This site on ketohydroxyglutarate aldolase from Actinomycetes poses a mixed chemical problem: a hydrophobic patch of leucine, methionine and alanine lies beside polar and acidic residues. A binder, here a nanobody, has to cover the greasy surface while finding partners for the polar groups it buries. All structures and binding effects below come from computation, and none has been measured at the bench.

Target sequence: MSDRITVSVNDDHVTQIDDLAERLRTAGMRVDQVLSAAGMITGAVDQDRRASIAMVPGVAAVEDETSFQLPPPESDIQ

Starting nanobody: QVQLVESGGGLVRPGGSLRLSCAASGSISSLVVVGWYRQAPGKQRELVARIHRSGYIYYADSVKGRFTISRDNAKNAVYLQMNSLKPEDTAVYYCNAFRLLGEFYEYWGQGTQVTVSS

Backbone model:
């Protein structure tokens, strides 16, 4: 089972974000987009490798790329 | 489509404080990164601070300890509290954001002037 994730890049590593992307690939992430201007890397990882992604030096945070959210009931903004 | 509008700029003496606001037309929780850039006359635009949806925050060394970025999803806004202002902080301040919908989409505000002068 693969998760779509976004990785927030620690500011100590933003200038070398391509090197971080390669380390993430080695750790099992299938890297899709590397955007230094946003300090972010996106891609996919199998759930059993996700903890390894969070441990890679230069990773500040890992989030699901998207999450299901129910709209508010009876919202006047739809 | 996201539109960003800055406010809160102005003229202040050295040592003073200002609070900039960046209001978004869309839900700010859908933006993966929101930040502030500044550009002084004759200089290149520089990153000041950014806040990631994850909660991770970056500050440029020149503003650490003086500026604080924060996000209020209920008010659909991002704030930059600027304390201990110096003449070198004088610039146009721009709100910047990235939205991720398969690809990254970048948005810029129109800018708000901050002037720190005796």
């Amino acid at each position: 089972m693969s998760d779509r994730i976004t990785v927030s890049v620690n500011d100590d590593h933003v200038t070398q974000i391509d090197d971080l992307a390669e380390r993430l690939r080695t750790a099992g992430m299938r890297v899709d987009q590397v955007l230094s201007a946003a300090g972010m890397i996106t891609g996919a990882v199998d759930q059993d490798r996700r903890a390894s992604i969070a441990m890679v030096p230069g990773v500040a945070a890992v989030e699901d790329e998207t999450s299901f959210q129910l709209p508010p009931p009876e919202s006047d903004i739809q | 489509q996201v539109q960003l509008v800055e406010s809160g700029g102005g003229l202040v003496r050295p040592g003073g404080s200002l609070r900039l606001s960046c209001a978004a037309s869309g839900s700010i929780s859908s933006l993966v990164v929101v930040g502030w850039y500044r550009q002084a006359p004759g200089k290149q635009r520089e990153l000041v601070a950014r806040i990631h949806r994850s909660g991770y925050i970056y500050y440029a060394d020149s503003v650490k300890g003086r500026f604080t970025i924060s996000r209020d999803n209920a008010k659909n806004a991002v704030y930059l509290q600027m304390n201990s202002l110096k003449p070198e902080d004088t610039a146009v301040y721009y709100c910047n954001a990235f939205r991720l919908l398969g690809e990254f989409y970048e948005y810029w505000g129109q800018g708000t002037q901050v002037t720190v002068s005796s």

At the start, the nanobody's CDR1 and CDR3 cover the patch around target L35, A38 and M40, while CDR2 meets target S8, D11 and E63. Each candidate is made from, and compared with, the best design so far, called the parent.

## Candidate 1: L100P

L100P is expected to hurt badly. In the parent, this CDR3 leucine rests against target T42 and E65, whereas the mutant has no reliable binding pose. Proline has less reach and restricts the backbone, so it may distort the loop.

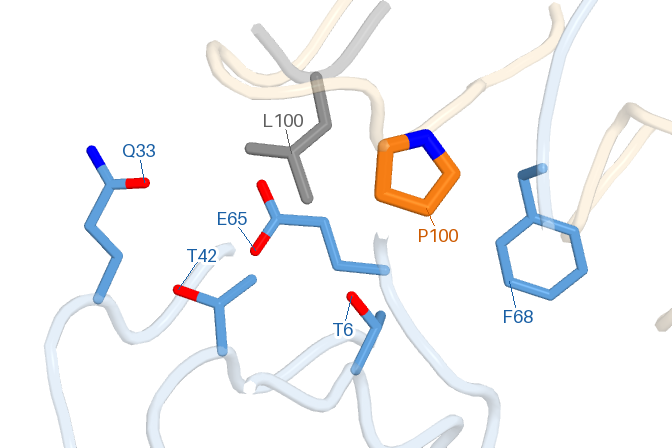
L100P near target T6, Q33, T42, E65 and F68, with the old side chain gray, the new one orange and target residues blue. Only one of the repeated predictions is pictured each time, with dashes for its possible hydrogen bonds; some don't hold up in repeat predictions, and the text doesn't count them.

## Candidate 2: R50H, S54D, F98Y

Together, R50H, S54D and F98Y are expected to hurt severely. Binder R50 hydrogen-bonds to the target A37 backbone, S54 bonds to target S8 and E63, and F98 covers target L35, A37 and A38. The mutant cannot be placed with confidence. An aspartate beside E63 could be repelled, but the mutations' effects cannot be separated.

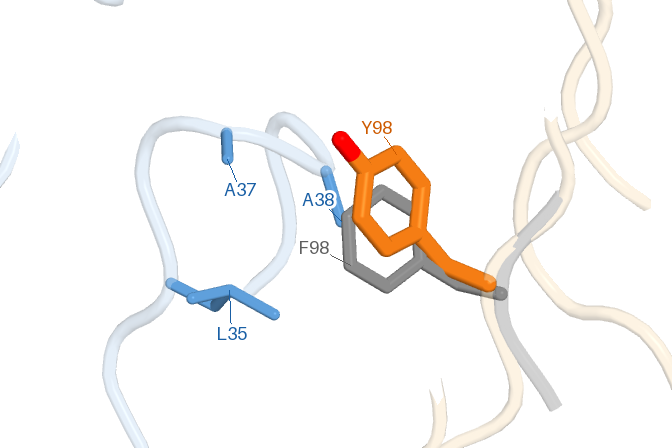
F98Y laid onto the parent's pose, with target L35, A37 and A38.

## Candidate 3: R50F, Y56N, E103Y

Combining R50F, Y56N and E103Y is expected to hurt greatly, leaving no dependable pose. Phenylalanine cannot supply R50's hydrogen bond, and asparagine lacks the ring that binder Y56 lays against target S8, N10 and A60. Binder E103 only grazes target Q33, so it has less to lose, though any of these changes could contribute.

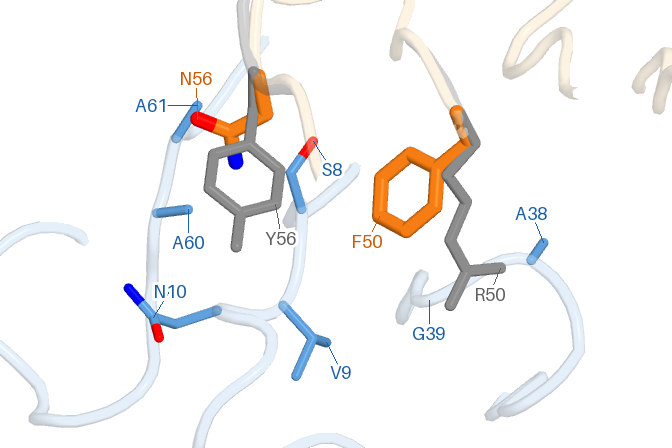
R50F and Y56N laid onto the parent's pose, with target S8, V9, N10, A38, G39, A60 and A61.

## Candidate 4: V32P

In CDR1, V32P is expected to hurt a great deal. The valine makes a hydrophobic contact with target M40, and with proline the binding arrangement becomes uncertain. Losing the backbone NH may unsettle the local structure that holds this residue against the methionine.

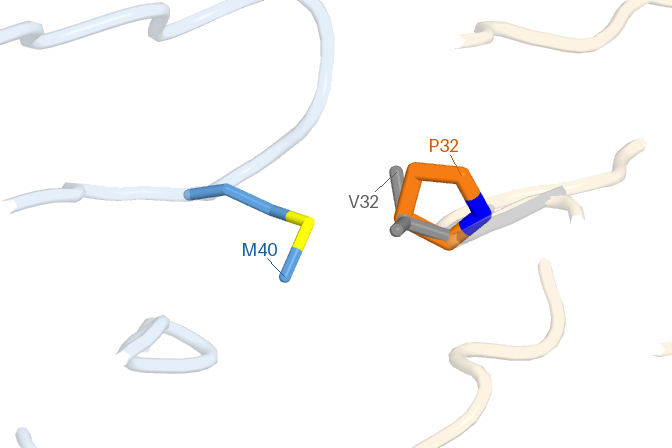
V32P laid onto the parent's pose, beside target M40.

## Candidate 5: R50W, R53N, F98W

The set R50W, R53N and F98W is expected to hurt sharply, and no convincing complex emerges. Binder R53 forms a salt bridge with target E63 and hydrogen-bonds to the backbone of target D64 and E65. Asparagine has neither its charge nor its length, and the tryptophans may crowd the target loop at A37 and A38. The blame cannot be assigned to any one mutation.

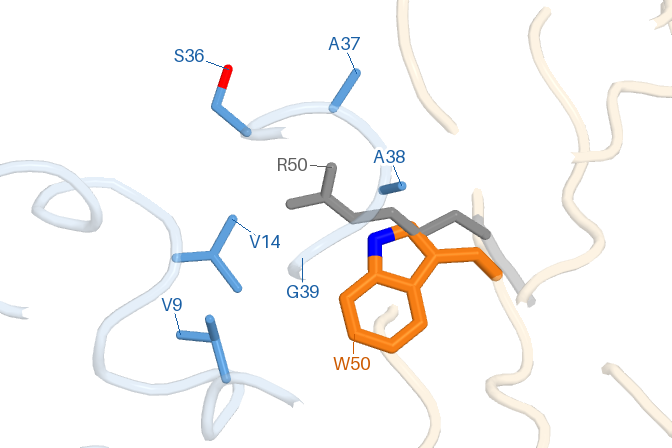
R50W with target V9, V14, S36, A37, A38 and G39.

## Candidate 6: R50K, Y58F, F98Y

R50K, Y58F and F98Y are together expected to help, and this candidate becomes the parent. Where arginine bonds to the target A37 backbone, K50 forms a salt bridge with target D11 and bonds to the A38 backbone. Binder H52 also gains a hydrogen bond to that backbone.

Binder F58 still leans on D11, while Y98 keeps target L35 and A38 but loses A37. The new polar contacts are a plausible source of the gain, although this candidate alone cannot establish that.

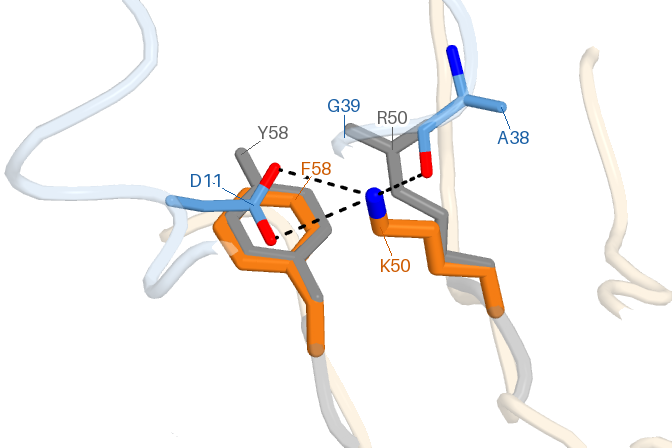
R50K and Y58F with target D11, A38 and G39, the old binder laid onto the new pose.

## Candidate 7: Y98F

The reversion Y98F is expected to help. Phenylalanine regains contact with target A37 while keeping L35 and A38, and these nonpolar side chains probably suit a ring without a hydroxyl. The new parent carries forward R50K and Y58F.

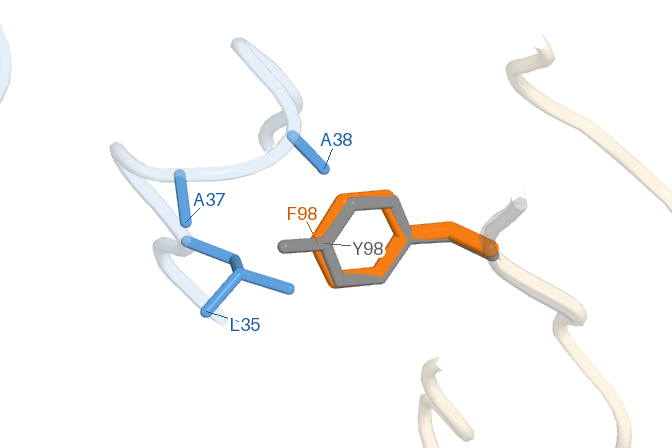
Y98F with target L35, A37 and A38.

## Candidate 8: S54L

S54L is expected to hurt substantially. The binder's serine hydrogen-bonds to target S8 and sits against E63, but the leucine variant finds no trustworthy pose. Leucine cannot make that side-chain bond and may be too bulky for the space.

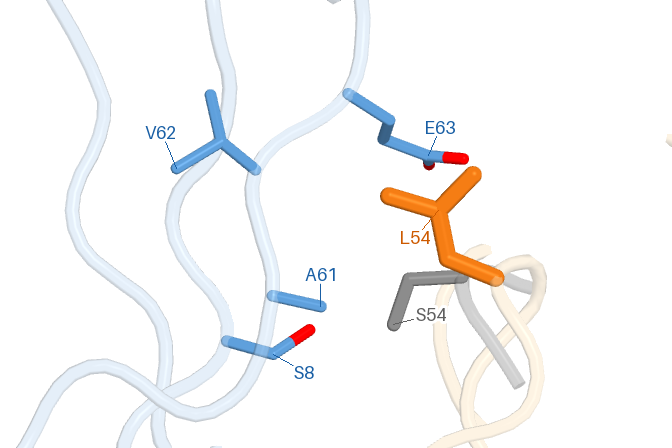
S54L laid onto the parent's pose, with target S8, A61, V62 and E63.

## Candidate 9: S29D, K50Q, S54G

Making S29D, K50Q and S54G at once is expected to hurt heavily, and the pose is left unresolved. Binder S29 has no consistent target contact to lose. Glutamine, however, removes the charge that pairs with target D11, and glycine removes the hydroxyl that bonds to target S8. Either loss could matter.

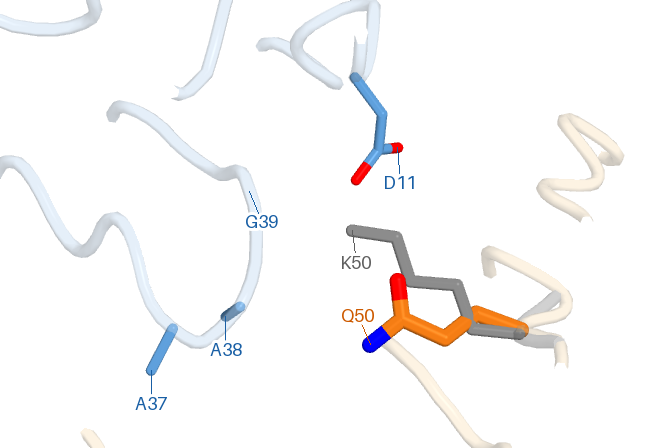
K50Q laid onto the parent's pose, with target D11, A37, A38 and G39.

## Candidate 10: Y56L

The mutation Y56L is expected to hurt severely. The tyrosine lies across target S8, N10, D11 and A60, hydrogen-bonding to both the backbone and side chain of D11. Leucine offers neither a flat ring nor a hydroxyl, which may be why this candidate cannot be reliably positioned.

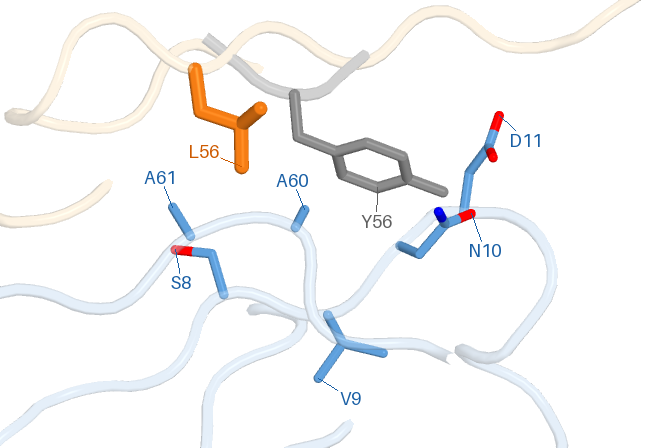
Y56L with target S8, V9, N10, D11, A60 and A61.

## Candidate 11: S54K

S54K is expected to hurt badly. A lysine near target E63 looks attractive on charge alone, yet no credible pose results. As with leucine, the likely trouble is that a larger side chain replaces a compact one that hydrogen-bonds to target S8.

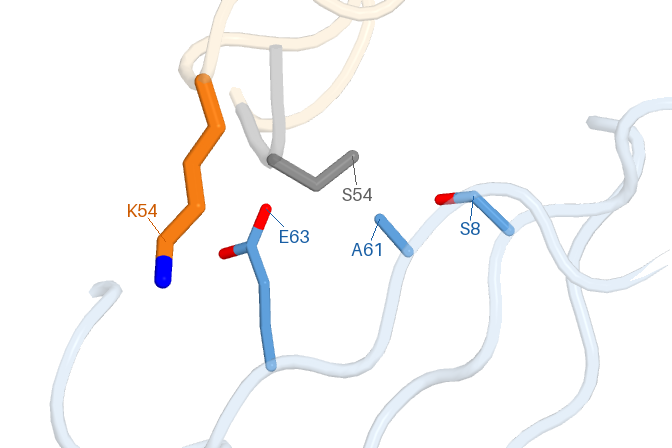
S54K with target S8, A61 and E63.

## Candidate 12: F58L

F58L is expected to hurt by a wide margin. Leucine still touches target D11, but the binder shifts. K50 loses its salt bridge to D11, and binder S54 and Y56 lose their hydrogen bond and packing, respectively, with target S8. Both tyrosine and phenylalanine occur here in designs that keep those S8 contacts, suggesting that a ring helps position CDR2.

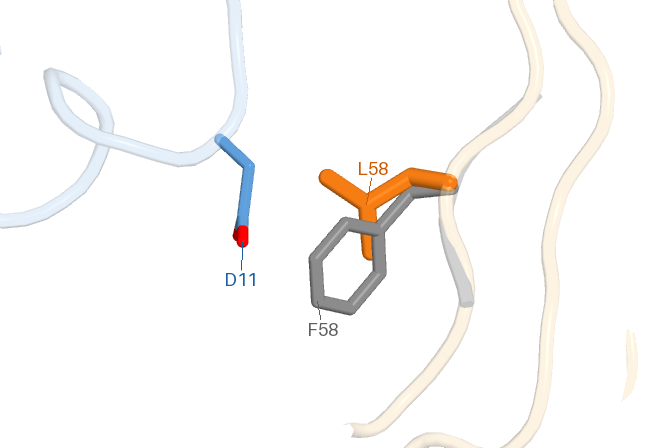
F58L beside target D11.

## Candidate 13: G102L

G102L is expected to hurt, though less drastically than the preceding mutation. The glycine backbone hydrogen-bonds to target Q33, while leucine makes no lasting target contact. Glycine may permit a CDR3 turn that leucine adopts less easily.

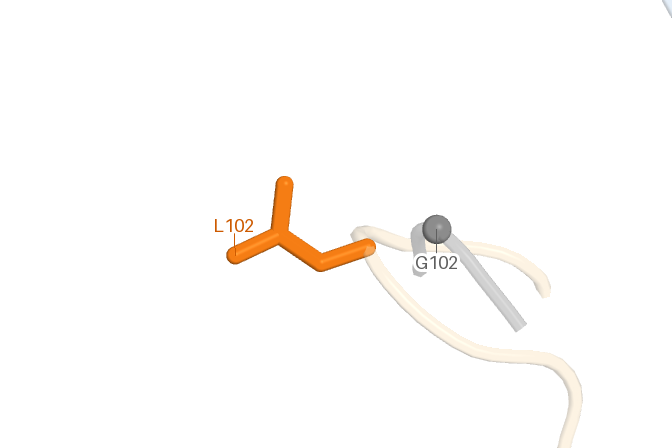
G102L, the old binder laid onto the new pose, with no target residue close enough to draw.

## Candidate 14: H52Y, F58Y, F104L

As a group, H52Y, F58Y and F104L are expected to hurt greatly. Binder Y52 touches target S8 and M40 and keeps the A38 backbone bond, but lacks histidine's hydrogen bond to S8. Binder Y58 still meets target D11. Binder L104 touches target L35 and A38, where phenylalanine spans Q33, L35, M40 and T42.

The pose also moves, separating binder V33 from M40 and costing the S54 bond and Y56 packing at S8. Extra bulk at position 52 or reduced coverage at 104 could be responsible, but neither is tested alone.

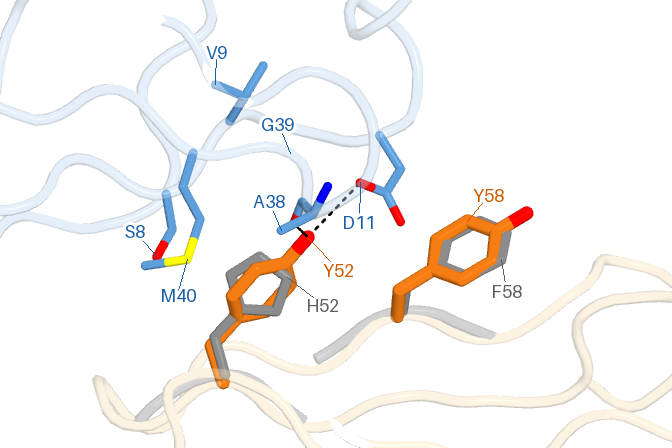
H52Y and F58Y with target S8, V9, D11, A38, G39 and M40, the old binder laid onto the new pose.

## Candidate 15: F98H

F98H is expected to hurt strongly. Phenylalanine covers target L35, A37 and A38, and histidine yields no well-defined complex. Together with the tyrosine comparison, this suggests that the patch prefers a nonpolar ring.

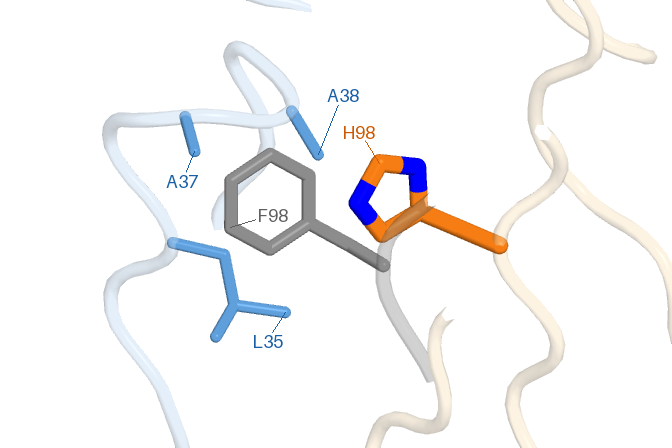
F98H with target L35, A37 and A38.

## Candidate 16: K50R

Restoring arginine with K50R is expected to hurt a great deal. R50 keeps a salt bridge with target D11, but its backbone hydrogen bond moves from target A38 to A37, and it now rests against A38. Binder Y56 loses contact with target N10. These modest changes do not fully explain so large an effect, but the single mutation shows that the predicted preference for lysine goes beyond charge.

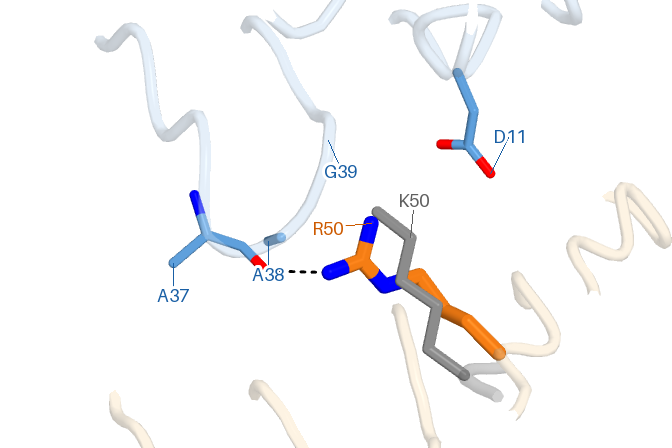
K50R with target D11, A37, A38 and G39.

## The resulting design

The best design is candidate 7, which differs from the start by R50K and Y58F and is predicted to bind far better. Reversion supports the value of K50, whereas Y58F is never tested in isolation against its parent.

Final sequence: QVQLVESGGGLVRPGGSLRLSCAASGSISSLVVVGWYRQAPGKQRELVAKIHRSGYIFYADSVKGRFTISRDNAKNAVYLQMNSLKPEDTAVYYCNAFRLLGEFYEYWGQGTQVTVSS

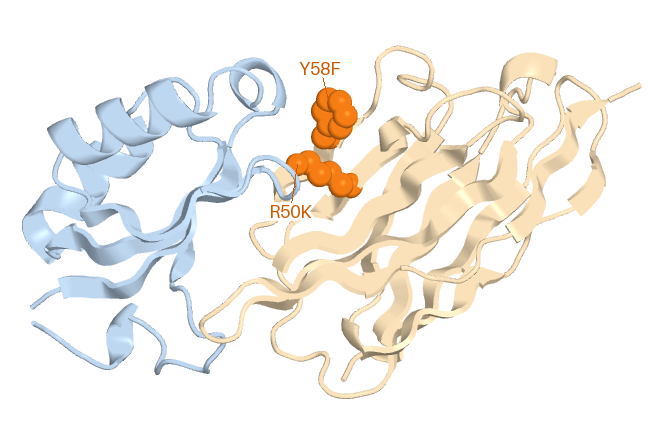
The whole final complex, with the target pale blue, the binder pale orange and side chains that differ from the start as orange spheres.

On the polar side of this site, the predictions favor a closely fitted CDR2. That means lysine at binder position 50 for target D11 and the A38 backbone, serine at 54 for target S8, tyrosine at 56 for packing and hydrogen bonding around D11, and an aromatic ring at 58. Binder H52 and R53, which engage target S8 and E63 respectively, also look worth keeping, though they are changed only in combinations.

On the hydrophobic side, they favor phenylalanine at binder position 98, valine at 32 and, less certainly, phenylalanine at 104, with leucine at 100 and glycine at 102 along the edge. They argue against proline at 32 or 100, large side chains at 54, leucine in place of the rings at 56 or 58, polar rings at 98, and treating arginine as interchangeable with lysine at 50.